Interviewer: The target is adenosylmethionine decarboxylase from Vibrionaceae.

Target sequence: MDSRGYHYLIDIKTESPHLNNEKALKDNFNDILNESEFNVVGFLDKKFEGGGGGVTGVFLLSESHLSYHTYPENNYISIDLYTCGKEPKNEDLNKIKIAFSPIEKINISRVERGINGTETKTS

Starting minibinder: QILNQQEIAQHPSLRRMALRILADDFVFFKSKVEQGDPRYAPYLAGTKTRLGNYGIDSDVSAEELFRQVRQ

Predicted complex (target, then binder):
């Protein structure tokens, strides 16, 4: 099996008061990423009207990305961390948990990405 | 799984991050309560309790609070 990356799907139901605060979201994720082995090369976010002011943010990493979508009306955030080769360390994941404390519920799924090494020759 | 406070307190980098976030939250919630928004009072009380569990006195100025959490 030829695996090219891993997708960490993180879903958190949280009492965090910052789900509609784009600056706090950016700063907390930026702090986590800057202390990790990932390298931030860009960032974009958008706060949406309605539903309590949900925020979507995307960090471009040198070989990967991290994105998030908040749903303040549901006390919920979804986080996608796609990586090429590297994986987040337990410390990185633990900092995400701390950033959204107090947590009611968390689910973390790890999905392998890649195409099985079949004999398809398309240079 | 959800980290408990003992696990966080035993790891210096996790402890520092937890304390920074709690201090930021405390200052934010306190300002909202002082501006007359009662929706933040339960969050302020909870944050004060959590800081106290780390031995941090939050009945001080914001400057002193951040001095404590940076030690």
């Amino acid at each position: 099996m030829d695996s090219r990356g891993y997708h960490y799907l993180i879903d958190i139901k949280t009492e965090s008061p910052h789900l509609n605060n784009e600056k706090a979201l950016k700063d907390n994720f930026n702090d986590i990423l800057n202390e990790s082995e990932f390298n931030v090369v860009g960032f974009l976010d958008k706060k949406f009207e309605g539903g309590g002011g949900g925020v979507t943010g995307v960090f471009l990493l040198s070989e990967s990305h991290l994105s998030y979508h908040t749903y303040p009306e549901n006390n919920y955030i979804s986080i996608d961390l796609y990586t090429c080769g590297k994986e987040p360390k337990n410390e990185d994941l633990n900092k995400i948990k701390i950033a959204f404390s107090p947590i009611e519920k968390i689910n973390i799924s790890r999905v392998e990405r890649g195409i099985n090494g079949t004999e398809t020759k398309t240079s | 799984q959800i980290l408990n406070q003992q696990e966080i307190a035993q790891h210096p980098s996790l402890r520092r991050m937890a304390l920074r976030i709690l201090a930021d939250d405390f200052v934010f919630f306190k300002s909202k309560v002082e501006q007359g928004d009662p929706r933040y009072a339960p969050y302020l009380a909870g944050t004060k309790t959590r800081l106290g569990n780390y031995g941090i006195d939050s009945d001080v100025s914001a400057e002193e609070l951040f001095r404590q959490v940076r030690q």

All structures and binding effects here are computed, not measured.

The first round is L14V. Binder L14 rests against target N94, K95 and I98. What happens?

Designer: A large predicted loss, with no reliable bound arrangement. Valine is shorter and branches nearer the backbone, so it probably cannot fill leucine's space.

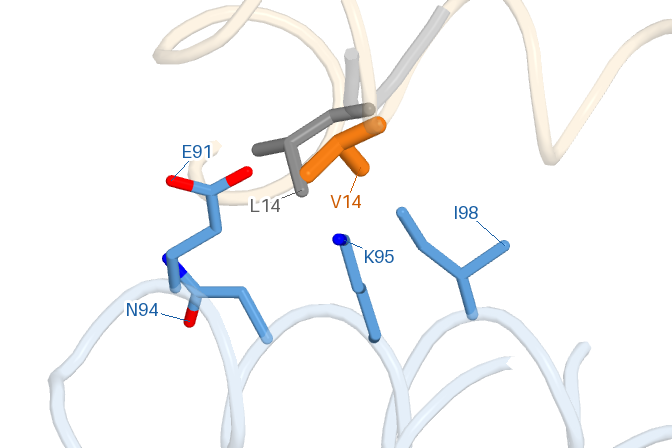
L14V overlaid on the earlier pose, with the old side chain gray, the new one orange, and target E91, N94, K95 and I98 blue. Throughout, dashed lines are the polar contacts of just the one model drawn; the text counts only contacts that most of the models share.

Interviewer: What about I2L, in the binder's opening loop, where isoleucine touches target I103?

Designer: It scores above the start and becomes the current lead. L2 contacts target L93, N94, K97, I106 and I108, while the neighboring binder backbone forms new hydrogen bonds to N94. Leucine's shape seems to reseat the loop.

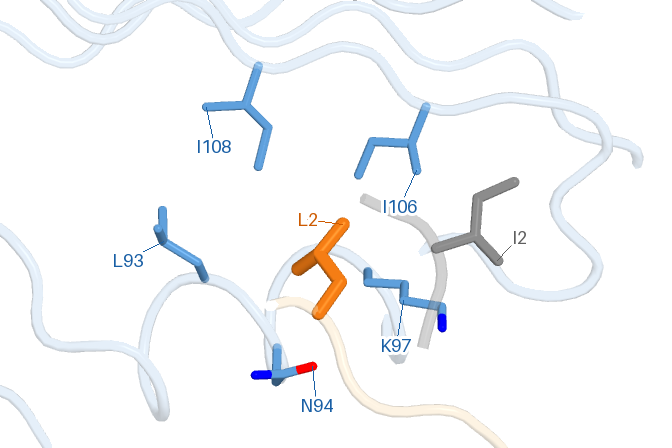
I2L, with the old binder overlaid on the new pose, beside target L93, N94, K97, I106 and I108.

Interviewer: I8L makes the same swap in the binder's first helix, against target I98.

Designer: Predicted affinity decreases sharply, and the model cannot place the binder with confidence. Isoleucine's particular branching may matter here.

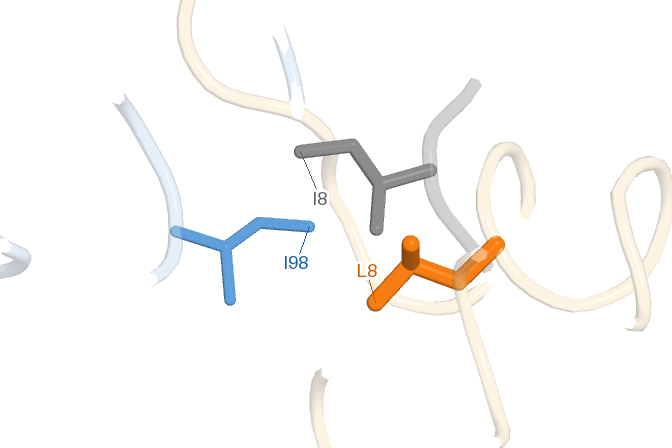
I8L beside target I98.

Interviewer: Next come S13Y and I21S, in the second helix. Serine hydrogen-bonds to target E91, and isoleucine meets target I98.

Designer: The pair is far less likely to bind, by the model, and no dependable complex emerges. Tyrosine may crowd its site, or serine may leave I98 uncovered; the effects cannot be separated.

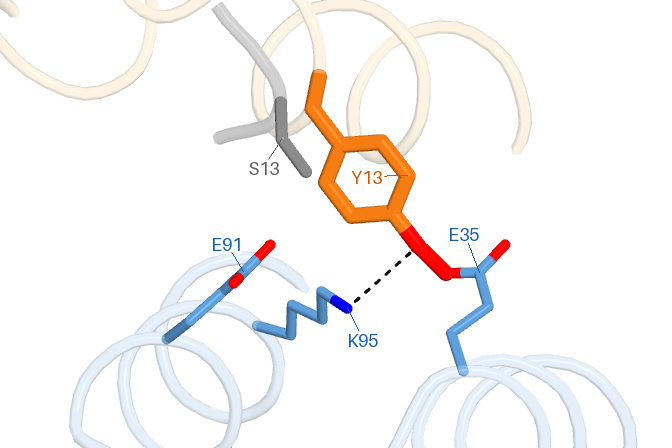
S13Y near target E35, E91 and K95.

Interviewer: And L14Y with D25L? Binder L14 contacts target N94, K95 and I98, while D25, further along the second helix, touches target P17 and hydrogen-bonds to H18.

Designer: They score far below the current lead, with no trustworthy placement. Excess bulk at 14 or a lost polar contact at 25 could be responsible.

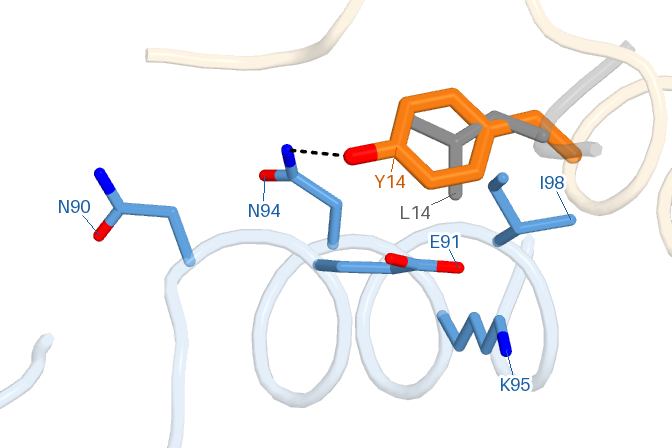
L14Y among target N90, E91, N94, K95 and I98.

Interviewer: How about I8R with Y43Q? Binder I8 touches target I98, and Y43, in the third helix, touches target E15.

Designer: A predicted loss. R8 still reaches I98 but brings positive charge near target K97, and Q43 has no lasting contact. Repulsion and lost packing may both contribute.

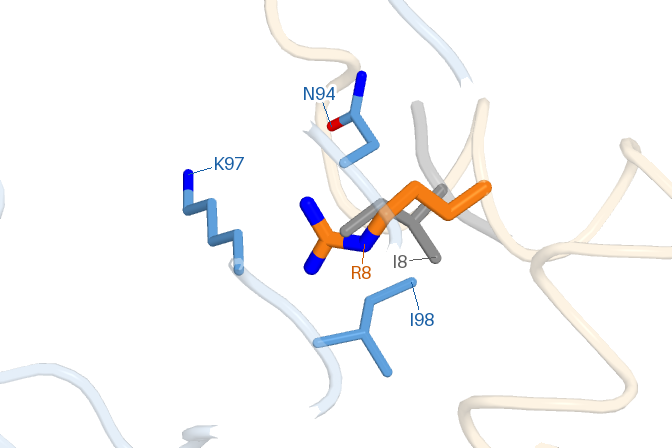
I8R near target N94, K97 and I98.

Interviewer: L14A changes the leucine lying against target N94, K95 and I98.

Designer: It is predicted to impair binding severely, leaving the docking uncertain. Alanine and valine both fall far short, which suggests this site needs leucine's reach.

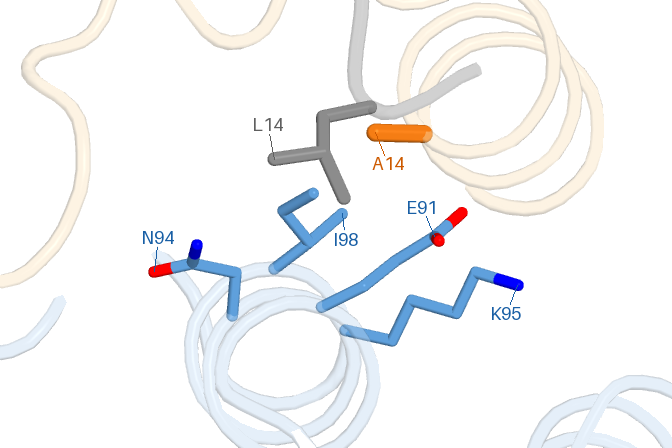
L14A with target E91, N94, K95 and I98.

Interviewer: Now M17Q with D25G. Binder M17, in the second helix, contacts target I32, K95, I98 and A99; binder D25 meets target P17 and H18.

Designer: Another large predicted loss, without a convincing bound structure. Glutamine puts a polar group on a mostly greasy patch, while glycine removes a side chain and can loosen a helix. Either could hurt.

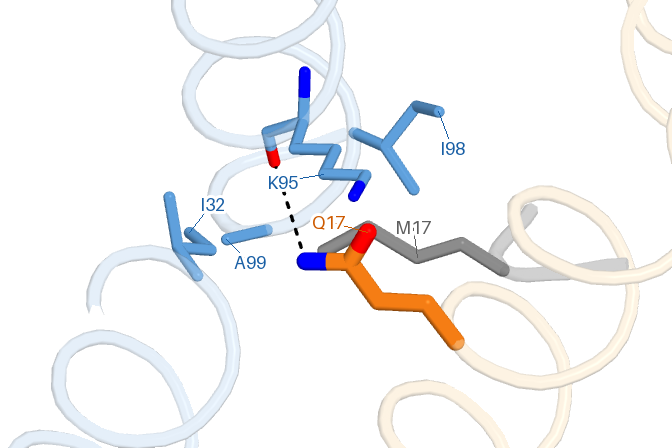
M17Q against target I32, K95, I98 and A99.

Interviewer: What of L2Y with M17I? Leucine sits among target L93, N94, K97, I106 and I108, and methionine covers the patch just described.

Designer: Modelled affinity decreases steeply, and no placement is reliable. Tyrosine may be too bulky or isoleucine too short, but neither is isolated.

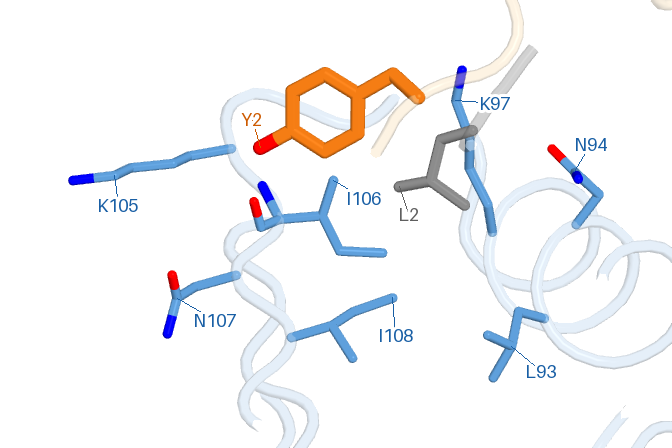
L2Y overlaid on the earlier pose, near target L93, N94, K97, I106 and I108.

Interviewer: Then D24E with D25N. Binder D24 has no stable contact, while D25 touches target P17 and hydrogen-bonds to H18.

Designer: A large predicted gain, and both changes enter the current lead. E24 only grazes H18. N25 keeps P17 and now hydrogen-bonds to the target's S101 backbone. Asparagine can donate a hydrogen bond, unlike charged aspartate, which may help, though the credit belongs to the pair.

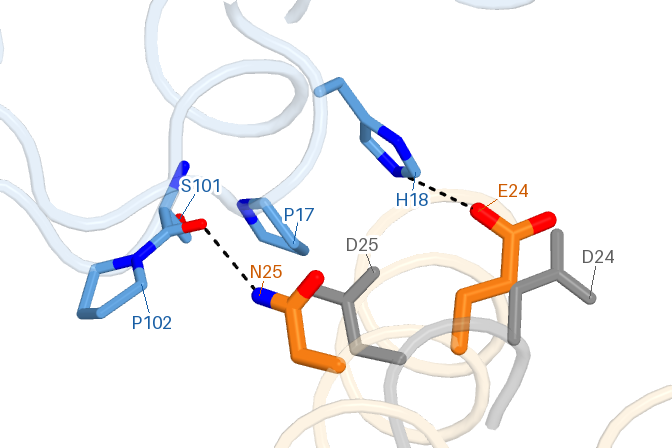
D25N and D24E beside target P17, H18, S101 and P102.

Interviewer: L2Q replaces the leucine nestled among target L93, N94, K97, I106 and I108.

Designer: That scores below the current lead. Q2 hydrogen-bonds to the target's I103 backbone instead, and the loop loses its backbone bonds to target N90 and N94. One polar contact apparently cannot replace a hydrophobic anchor.

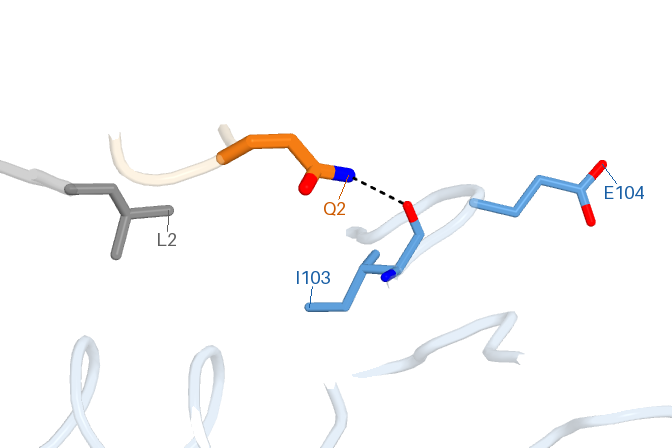
L2Q, with the old binder overlaid on the new pose, near target I103 and E104.

Interviewer: And Y40K, in the third helix, where tyrosine has no consistent target contact?

Designer: It is predicted to improve binding and is carried forward. K40 merely brushes target E15. Opposite charges may attract, but so faint a contact leaves the reason uncertain.

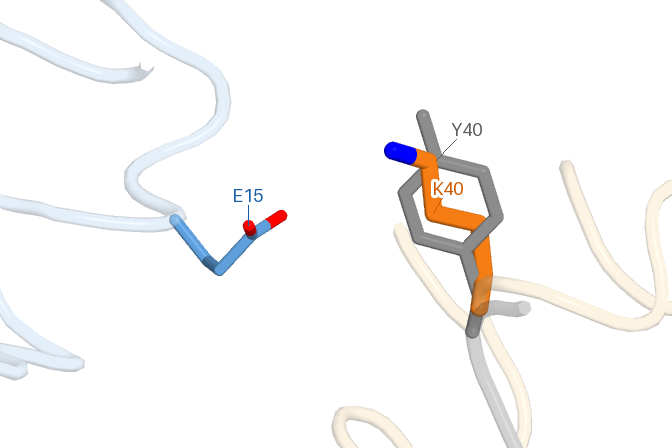
Y40K near target E15.

Interviewer: Q6E changes a first-helix residue that also lacks a regular partner on the target.

Designer: Predicted binding is essentially unchanged, so Q6 stays. E6 finds no partner either, and binder L2 loses its contact with target L93 at no evident cost.

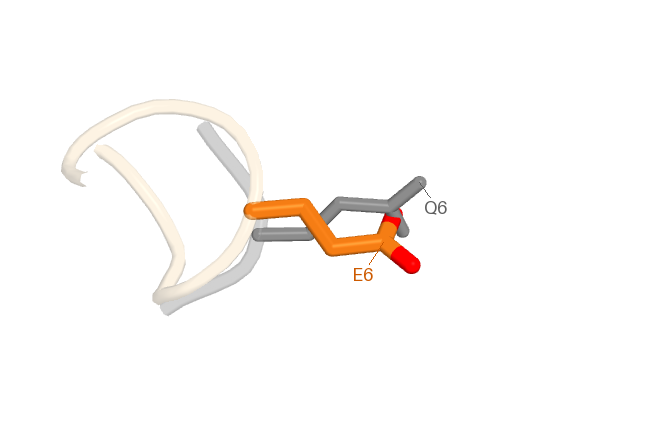
Q6E, with no target residue close enough to draw.

Interviewer: What does F28Y do? That second-helix ring leans on target P17.

Designer: It scores about level with the current lead, which keeps F28. Tyrosine makes the same contact, so its hydroxyl seems to add little.

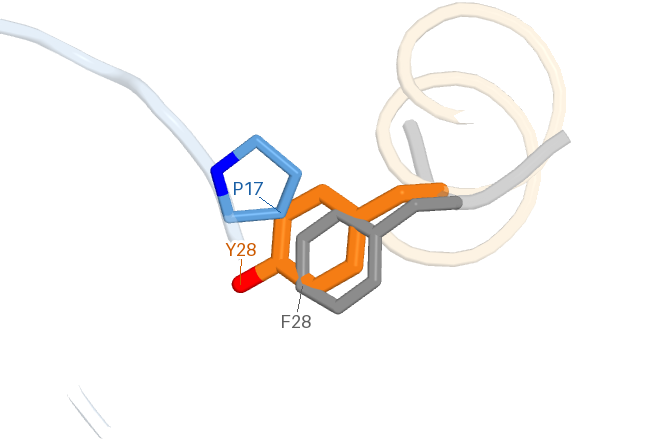
F28Y beside target P17.

Interviewer: N25Q lengthens the side chain that touches target P17 and bonds to the S101 backbone.

Designer: Predicted affinity decreases. Both contacts survive, so they don't explain it. Binder F29 shifts from target P102 to P17, hinting that the extra length disturbs the local fit.

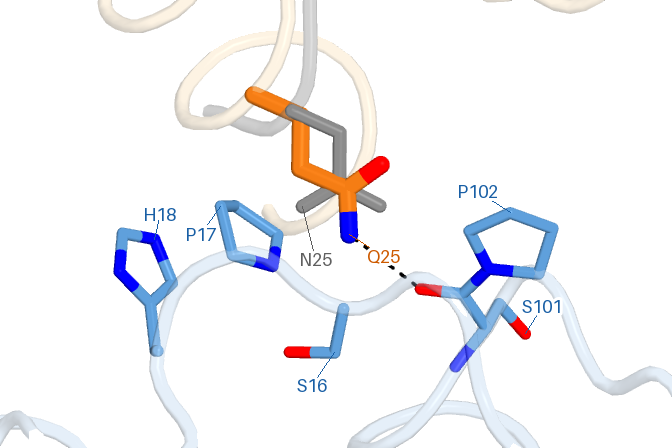
N25Q among target S16, P17, H18, S101 and P102.

Interviewer: Consider L2H with F28I. Leucine occupies its site by target L93 and I106, and phenylalanine meets target P17.

Designer: This variant is less likely to bind, by the model. I28 retains P17, but H2 holds no steady contact, and the loop's backbone bonds to target N90 and N94 disappear. The resemblance to L2Q points to position 2, without clearing F28I.

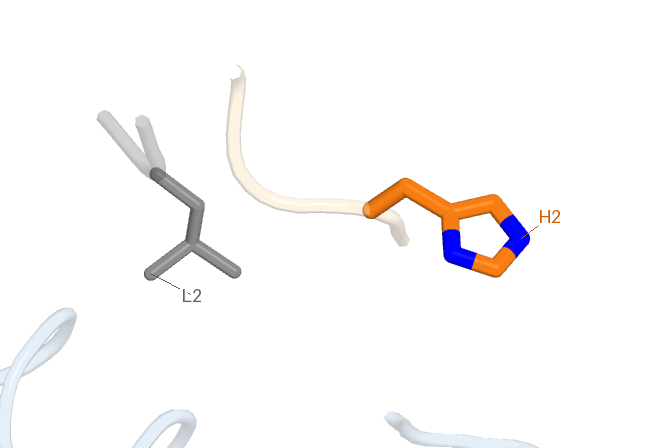
L2H, with the old binder overlaid on the new pose and no target residue close enough to draw.

Interviewer: How do M17I and R20N fare? Methionine contacts target I32, K95, I98 and A99, and arginine hydrogen-bonds to target N28.

Designer: They score far below the current lead. I17 keeps only K95 and I98, and N20 has no persistent contact. Both replacements probably lack reach, though their shares of the loss are unknown.

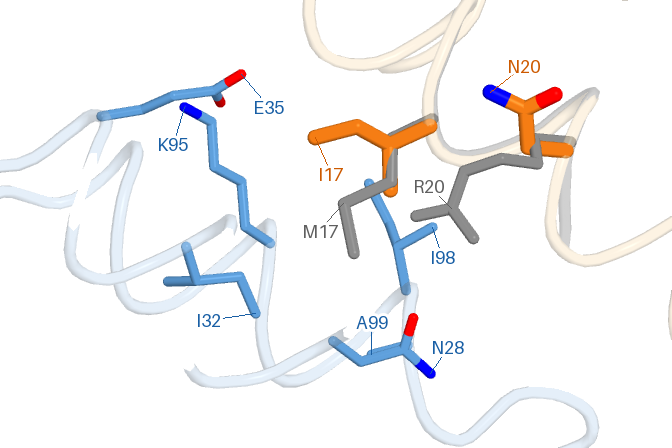
M17I and R20N with target N28, I32, E35, K95, I98 and A99.

Interviewer: And L3A? Binder L3 lies against target N94, and its backbone hydrogen-bonds to target N94 and K97.

Designer: A predicted loss. A3 keeps those bonds but loses the packing, and binder Q1 loses its backbone bonds to target N90 and N94. The leucine side chain likely steadies the loop.

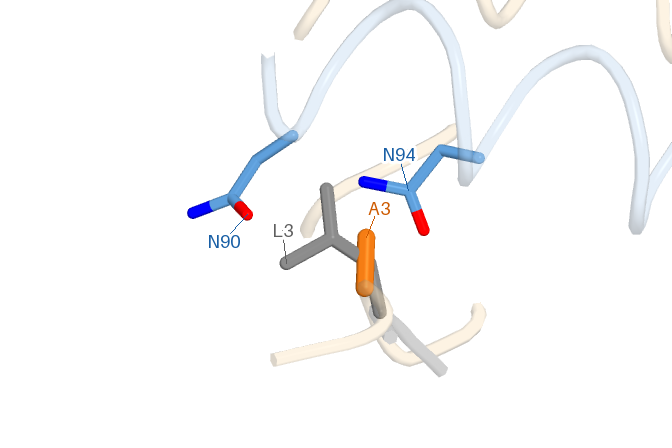
L3A near target N90 and N94.

Interviewer: What about I21N with F29R? Binder I21 covers target I98 and A99, and binder F29 rests on target P102.

Designer: Together they are predicted to impair binding greatly. N21 still touches I98 and hydrogen-bonds to the target backbone at I98 and S101, while R29 bonds to it at E15. These bonds probably fail to repay the lost hydrophobic packing.

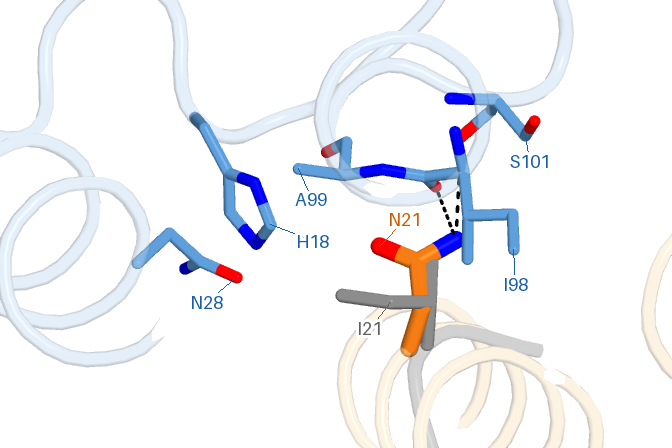
I21N among target H18, N28, I98, A99 and S101.

Interviewer: Which design ranks best overall?

Designer: The one carrying I2L, D24E, D25N and Y40K. It scores far above the start, and its interface is predicted with confidence.

Its sequence: QLLNQQEIAQHPSLRRMALRILAENFVFFKSKVEQGDPRKAPYLAGTKTRLGNYGIDSDVSAEELFRQVRQ

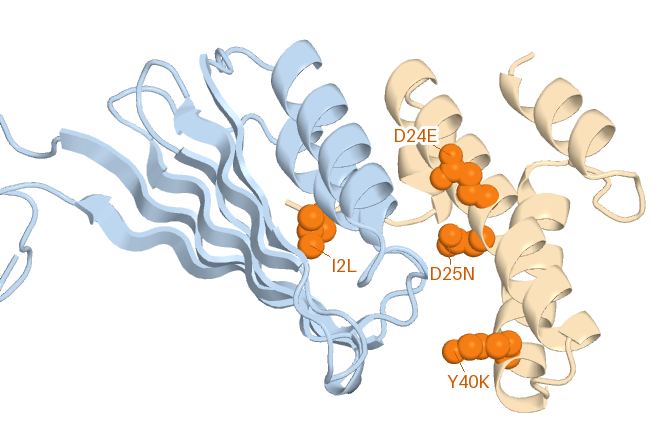
The final complex, with the target pale blue, the binder pale orange, and the side chains changed by I2L, D24E, D25N and Y40K as orange spheres.

Interviewer: What does this target want from a binder?

Designer: The predictions favor closely fitted hydrophobic side chains around target I98: isoleucine at binder position 8, leucine at 14 and, judging from paired changes, methionine at 17 and isoleucine at 21. They also favor leucines at binder positions 2 and 3, which appear to hold the loop's backbone against target N90, N94 and K97.

Near target P17 and S101, they prefer asparagine at 25, introduced alongside glutamate at 24, and accept either phenylalanine or tyrosine at 28. Lysine at 40 is favored near target E15. Binder S13 and R20 add hydrogen bonds, and F29 and Y43 add packing, though none of these four is changed alone.

The predictions argue against shortening binder L3 or L14, lengthening N25, or trading hydrophobic contacts for polar ones. Even leucine and isoleucine are not interchangeable: the same swap brings a predicted gain at position 2 and a large predicted loss at 8.